Editing a nanobody against a WXG100 protein

The starting design is a nanobody (VHH) that sits against the helices of a WXG100 family type VII secretion target from Planctomycetota, mainly by way of its CDR2 loop. All structures and outcomes here are computed, not measured, with binding predicted from a model's interface score.

Target sequence: MAFNLGRVTDCENRLQRDFVEFARLWSDVRETWQDERRAKFEQENLTSLGPSLNRFSAALRDFSDAVRKAERALDDEMTGNKSD

Starting nanobody: QVQLVESGGGVVQTGDSLMLSCTVSGHTSSIDAIGWFRQTPRKQREFVAAIIVPIGFLIYGNSVKGRFTVSRDNAKNMVYLRMNSLKPEDTAVYFCAVDVGGNFEAFFGGEADYWGQGTQVTVSS

Structure prediction before any mutation:
Amino acid sequence: MAFNLGRVTDCENRLQRDFVEFARLWSDVRETWQDERRAKFEQENLTSLGPSLNRFSAALRDFSDAVRKAERALDDEMTGNKSD
Amino acid sequence: QVQLVESGGGVVQTGDSLMLSCTVSGHTSSIDAIGWFRQTPRKQREFVAAIIVPIGFLIYGNSVKGRFTVSRDNAKNMVYLRMNSLKPEDTAVYFCAVDVGGNFEAFFGGEADYWGQGTQVTVSS
Repeated sequence: MAFNLGRVTDCENRLQRDFVEFARLWSDVRETWQDERRAKFEQENLTSLGPSLNRFSAALRDFSDAVRKAERALDDEMTGNKSD
Repeated sequence: QVQLVESGGGVVQTGDSLMLSCTVSGHTSSIDAIGWFRQTPRKQREFVAAIIVPIGFLIYGNSVKGRFTVSRDNAKNMVYLRMNSLKPEDTAVYFCAVDVGGNFEAFFGGEADYWGQGTQVTVSS
């Protein structure tokens, strides 16, 4: 039996796609809003967004690795415990 | 106009680490993405890593995830690629690249607005 990591991957891909789209929309805002207030808004509200997403993606990778290790351990137990 | 100059390439052994630098100058306020690509003589240019500048989001090519880290230092106008656990397959000319148009999918596909001259990385067995 196996956990369906494909659904986790799908969710991660959708999240990445949405934040890239947000970045594109924000790029349009930056074209017309170019003063110190825009820079302060970014500093206070947006500069942590990317790092948070990067940490989340790393955590999902770690989760997927842990699931694969657990599945290998179960497979080994079920097959390696067969005796004469 | 944006000017890009890579440095830090060299010859290293399998398993080594190396850090590449890209000096960014010119009209940098319009940059929407900045990142790294690599090219071997036999293959198409491959996306390695990038920073989506408006939100600071980092995107990596599948072959380098977990091994490479992209970062930048705005005060010095520098972008870095830290490469760990290097393999012979990582041997390539590495290019710094910039997108100013916000077309991130085209950028990931290798359609950048500005390119550096490249720096060679060679990983020996």

Numbering is sequential along each chain and follows no antibody scheme. In the binder's CDR2, P54 rests on target W26 and R30, while I55 lies against target F19, F22 and L49 and shares a backbone hydrogen bond with target G50. Binder F57 meets target Q16 and L53, binder L58 hydrogen-bonds through its backbone to target N54, and binder I59 touches target Q16. From CDR1, D32 hydrogen-bonds to target S27, and from CDR3, F104 covers target V20, A23 and R24. Each step edits the running best, initially this design, and is compared with it.

Step 1 makes the edits D32E and I59T, and predicted affinity holds steady. The longer glutamate keeps the hydrogen bond to target S27 and adds a salt bridge with R30, while threonine hydrogen-bonds to target Q16 where isoleucine simply leaned on it. These polar contacts may only repay the cost of displacing water. Neither edit is kept.

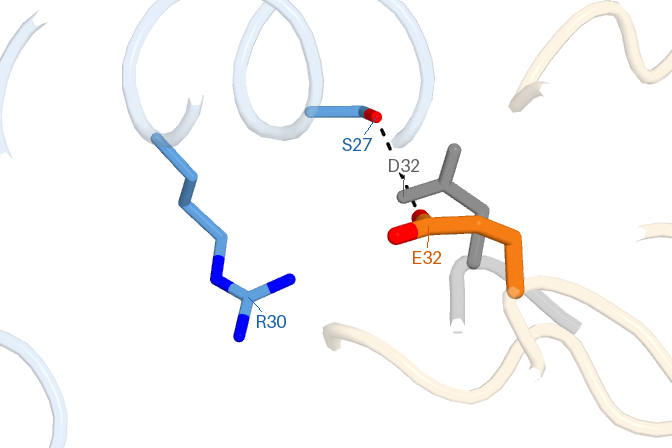
Binder D32E with target S27 and R30, showing the old side chain in gray, the new in orange and target residues in blue. Each close-up shows one of several predicted models, with close polar atoms joined by dashes; the text goes by what most predictions agree on, which may be fewer bonds.

Step 2 pairs S29G with F104Y and is about level by the score. Glycine gives up a marginal CDR1 contact with target R30. Tyrosine stays on target A23 and R24 but leaves V20, which suggests that a similar ring can do much of the phenylalanine's work. The running best is unchanged.

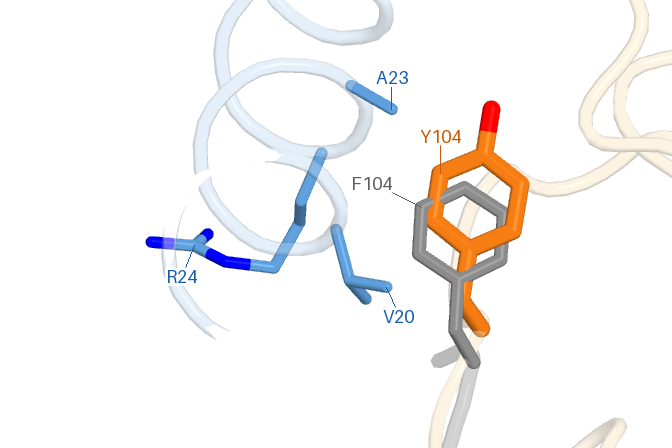
Binder F104Y with target V20, A23 and R24.

In step 3, P54N and G56F leave predicted binding much as it was. The binder's new asparagine keeps target W26, loses R30 and hydrogen-bonds to the backbone of A23. Where glycine only grazed the target, phenylalanine lies on T47 and P51 and bonds through its backbone to target N54. Gains and losses may cancel, and both edits are set aside.

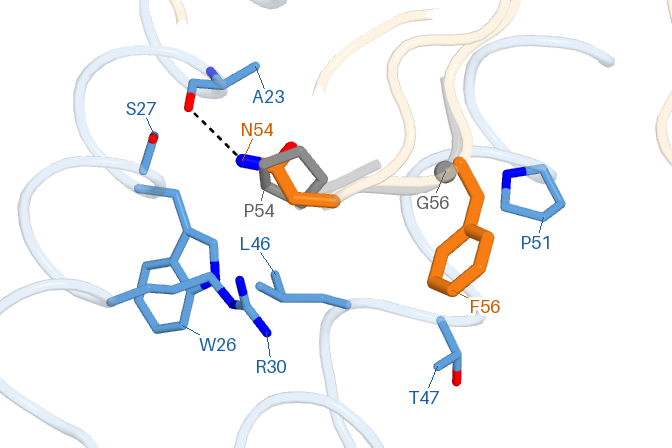
Binder P54N and G56F with target residues including A23, W26, R30, T47 and P51.

Step 4, V53F, makes no appreciable difference to predicted affinity. Although this position lies within CDR2, neither side chain has a lasting contact with the target, and the neighboring P54 slips off target R30. Valine stays.

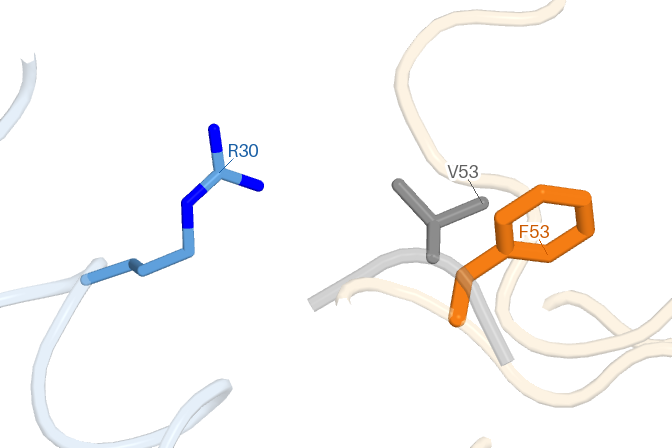
Binder V53F with target R30.

Step 5 introduces P54F, which is predicted to improve binding. Proline touched target W26 and R30, whereas phenylalanine spans A23 and S27 as well. Its broad ring probably suits the surface offered by the tryptophan, the alanine and the arginine's hydrocarbon stem. Nearby, binder I52 gains target A23 and binder I55 loses target F22. This design becomes the running best.

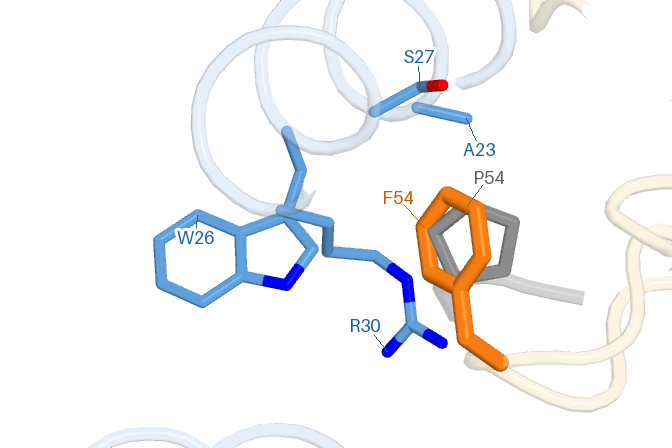
Binder P54F with target A23, W26, S27 and R30.

With I55V in step 6, predicted affinity is essentially unchanged. Valine, one carbon smaller, loses target F19 but retains L46 and the backbone hydrogen bond with G50. A smaller branched hydrophobic residue appears sufficient here, but the edit is not carried forward.

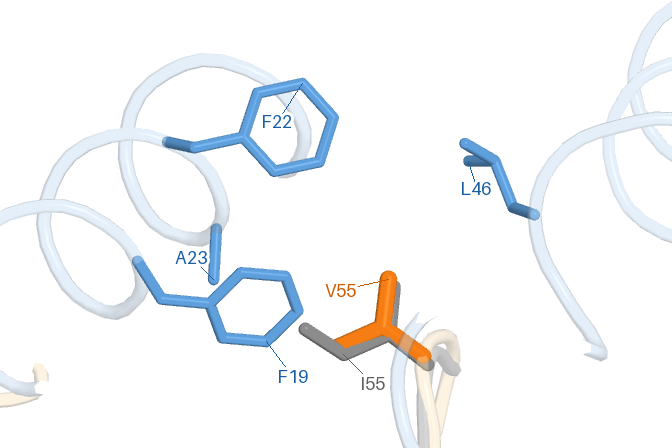
Binder I55V with target F19, F22, A23 and L46.

Step 7 combines D32F and G102S, and the result roughly ties with the running best by the score. Binder F32 trades the hydrogen bond to target S27 for packing against A23 and S27, and binder S102 loses glycine's faint contacts. Binder F54 shifts from target S27 and R30 toward L46, so the new ring may redistribute packing more than add to it. Both edits are dropped.

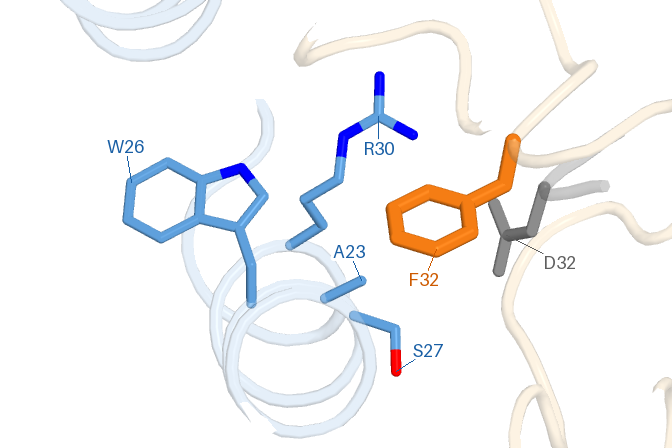
Binder D32F with target A23, W26, S27 and R30.

Step 8 makes I55V and G56N together, and predicted affinity rises sharply. Valine holds target F19 and the backbone bond with G50, though not L46. Asparagine settles against target P51, replacing glycine's backbone hydrogen bond to target N54, which binder F57 now touches. Since I55V alone was neutral, the gain probably depends on G56N, by itself or with the valine, perhaps through a better seating of the loop. Both edits enter the running best.

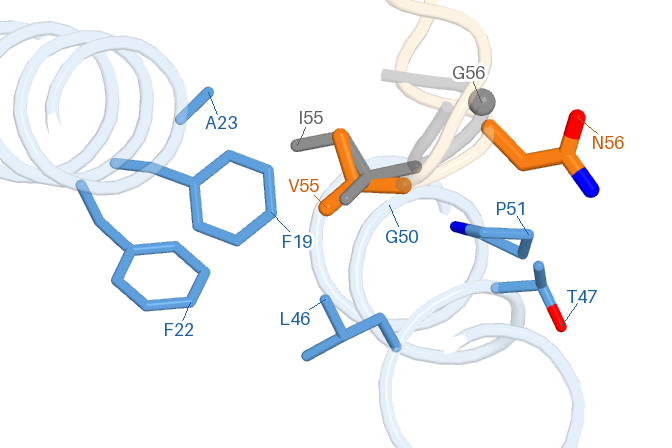
Binder I55V and G56N with target residues including F19, L46, G50 and P51.

In step 9, V55N is predicted to impair binding severely. The backbone bond with target G50 survives, but the contact with F19 disappears. Binder F54 also moves from target S27 and R30 toward F22 and L46, and binder F57 leaves target N54. A polar amide is probably a poor match for the hydrophobic patch that accepts both valine and isoleucine. V55 is retained.

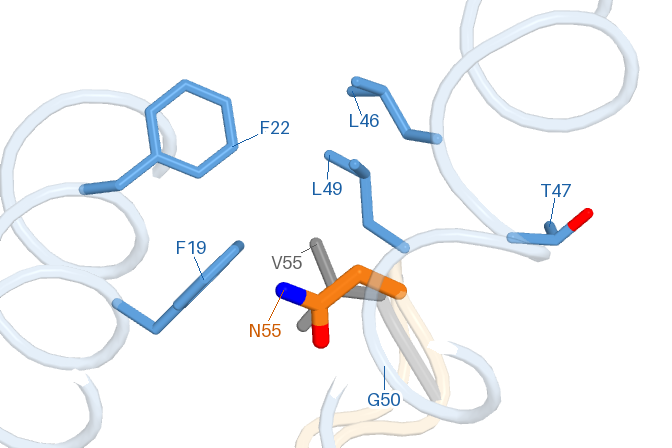
Binder V55N with target residues including F19, F22, L46 and G50.

Step 10 applies I52N and F54G, and predicted affinity falls steeply. Previously, binder I52 touched target A23 and binder F54 covered target A23, W26, S27 and R30. The edited nanobody cannot be placed reliably on the target, so its contacts are unknown. Removing two hydrophobic side chains is a plausible cause, but their shares cannot be separated. Neither edit is kept.

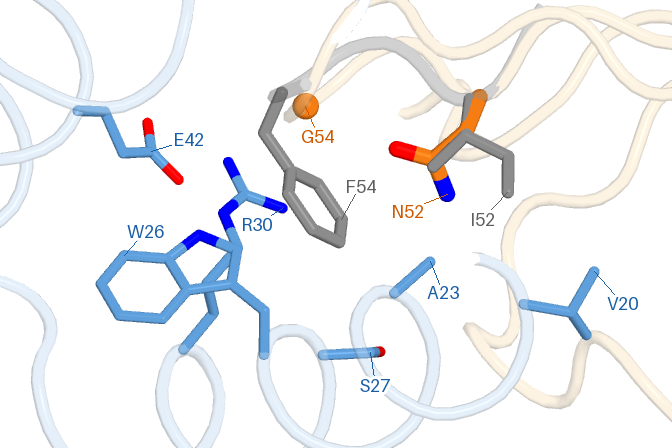
Binder I52N and F54G with target residues including A23, W26, S27 and R30.

Step 11, F104H, is far inferior by the score. Of the phenylalanine's target partners, V20, A23 and R24, histidine keeps only A23. Its smaller, more polar ring probably covers this patch less well than phenylalanine or tyrosine. New contacts elsewhere, including a hydrogen bond from binder K65 to target N13, do not compensate, and F104 stays.

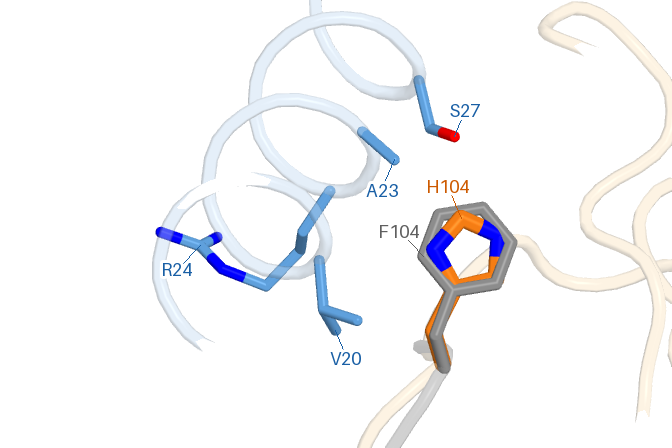
Binder F104H with target V20, A23, R24 and S27.

With D32N and F54Y in step 12, predicted affinity falls. In the running best, binder D32 forms a salt bridge with target R30, which the neutral asparagine reduces to a hydrogen bond. Tyrosine keeps target A23, W26 and R30 and bonds to the backbone of A23, but loses S27. Either the missing charge or the added hydroxyl could be responsible. The pair is discarded.

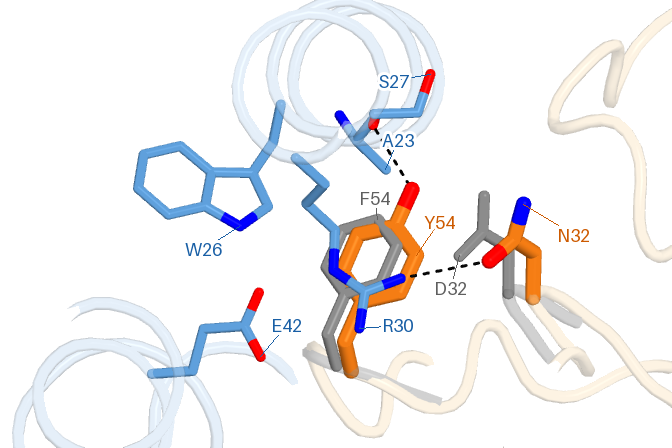
Binder D32N and F54Y with target residues including A23, W26, S27 and R30.

Step 13 brings L58Q and E105V, with little effect on predicted binding. Glutamine touches target N54 as leucine did and preserves the hydrogen bond to it, which uses the binder's backbone and so need not depend on the side chain. In CDR3, valine loses only a glancing contact with target V20. The running best stands.

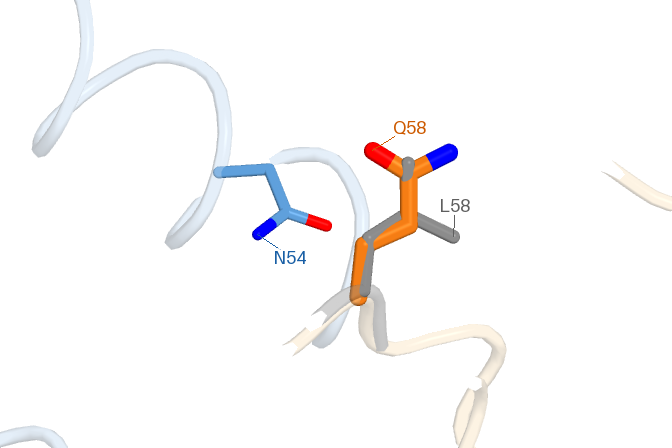
Binder L58Q with target N54.

Step 14 joins D32N to L58R and is superior by the score. Binder N32 again exchanges the salt bridge with target R30 for a hydrogen bond. Binder R58 keeps the backbone bond to target N54 but loses leucine's packing there. These contacts do not explain the gain, and neither edit can be credited alone. The result does make F54Y the likelier cause of the decline in step 12. Both D32N and L58R are carried forward.

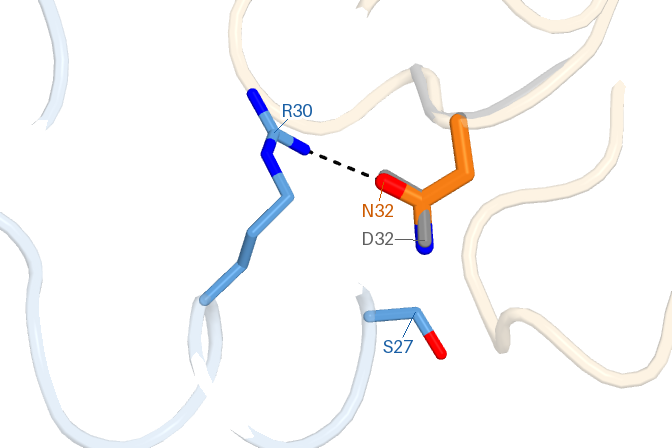
Binder D32N with target S27 and R30.

In step 15, F57Y and R58L leave predicted affinity about the same. Tyrosine retains the phenylalanine's contacts with target Q16, F19, G50, L53 and N54 and adds a hydrogen bond to Q16, while leucine again rests on target N54. Arginine thus seems dispensable at binder position 58, at least beside tyrosine. Neither edit is adopted.

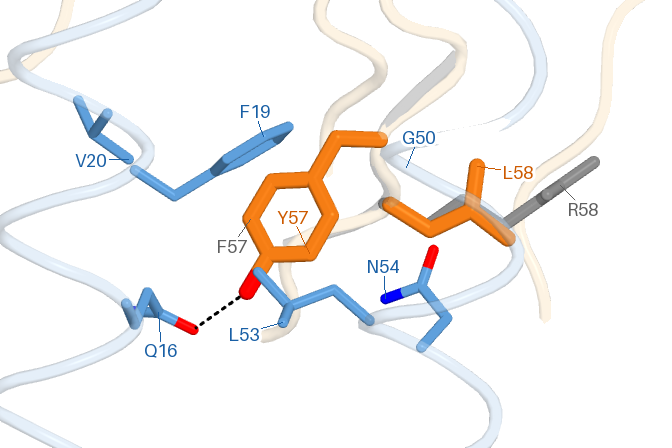
Binder F57Y and R58L with target residues including Q16, F19, L53 and N54.

Step 16 makes N56Y and E105T, which are predicted to impair binding greatly. Binder N56 lies against target T47 and P51 in the running best, but tyrosine keeps only P51. Threonine loses a faint contact with target V20. Because binder position 105 tolerated valine in step 13, suspicion falls on the tyrosine's fit, although this step does not isolate it. Both edits are rejected.

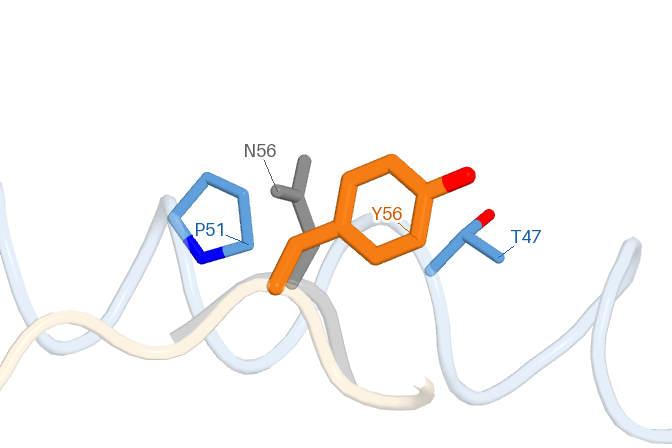
Binder N56Y with target T47 and P51.

Step 17 tries G102N, and predicted affinity falls. Glycine only skimmed target R24 and S27, whereas asparagine forms a hydrogen bond to target D28. The contacts alone do not explain the loss. Serine was tolerated here in step 7, so the larger amide may cost more in loop strain or lost hydration than its bond returns. Glycine stays.

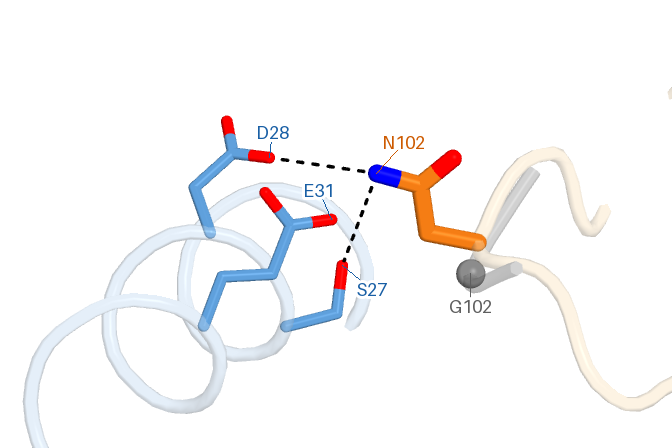
Binder G102N with target S27, D28 and E31.

Step 18 combines I59Y and G101L and is comparable to the running best by the score. Tyrosine just brushes target Q16 and leucine just brushes target S27, as their predecessors did, while faint contacts with target V20 and E31 vanish. Both positions seem too peripheral for the added bulk to matter, and the edits are not kept.

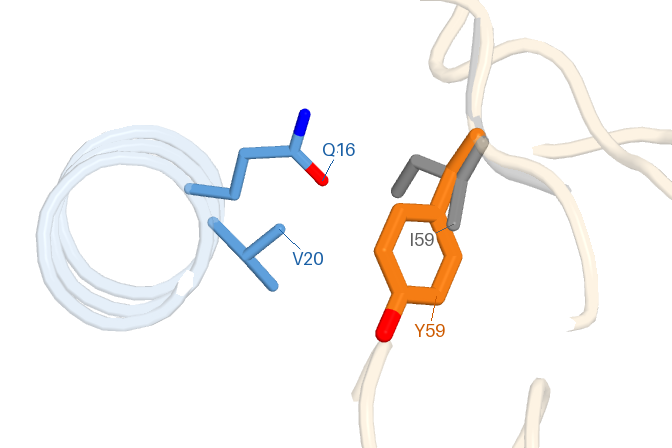
Binder I59Y with target Q16 and V20.

The best design overall is that of step 14, carrying D32N, P54F, I55V, G56N and L58R. Its predicted affinity is far above that of the start, and its interface is modelled with confidence.

Final nanobody: QVQLVESGGGVVQTGDSLMLSCTVSGHTSSINAIGWFRQTPRKQREFVAAIIVFVNFRIYGNSVKGRFTVSRDNAKNMVYLRMNSLKPEDTAVYFCAVDVGGNFEAFFGGEADYWGQGTQVTVSS

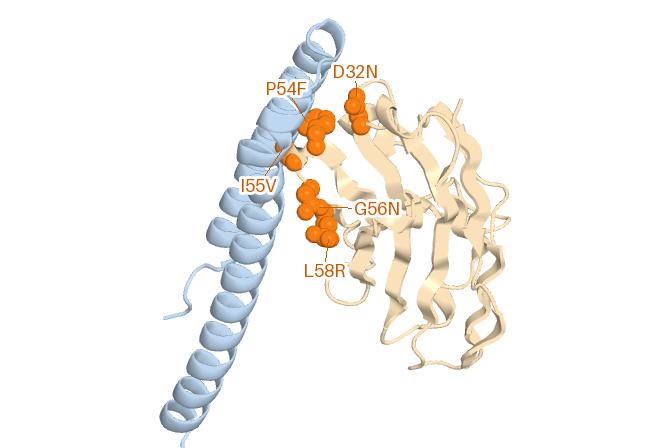
The whole final complex, with the target pale blue, the binder pale orange and the side chains that differ from the start as orange spheres.

Against this target, the predictions favor a closely fitted CDR2 supported by an aromatic residue in CDR3. Binder position 54 does best with phenylalanine across target A23, W26, S27 and R30, while binder I52 also touches A23. Binder position 55 calls for a branched hydrophobic residue near target F19, with its backbone bonded to target G50. Asparagine at binder position 56, alongside V55, suits target T47 and P51. Phenylalanine or tyrosine serves at binder position 57, over target Q16, F19 and L53, and at binder position 104, over target A23 and R24. Binder F104 and F108 also cover target V20. Binder position 58 bonds through its backbone to target N54 and accepts several side chains, and the pairing of binder R58 with N32 is favored for reasons the contacts leave open.

The predictions argue against asparagine at binder positions 55 and 102, histidine at 104, and stripping the hydrophobic side chains from 52 and 54 together. Tyrosine at 54 or 56 is also suspect, though each appears only in a paired edit. Extra bulk or hydrogen bonds at the rim bring no reliable predicted gain, so the priority is to preserve the central hydrophobic packing and the backbone hydrogen bonds beside it.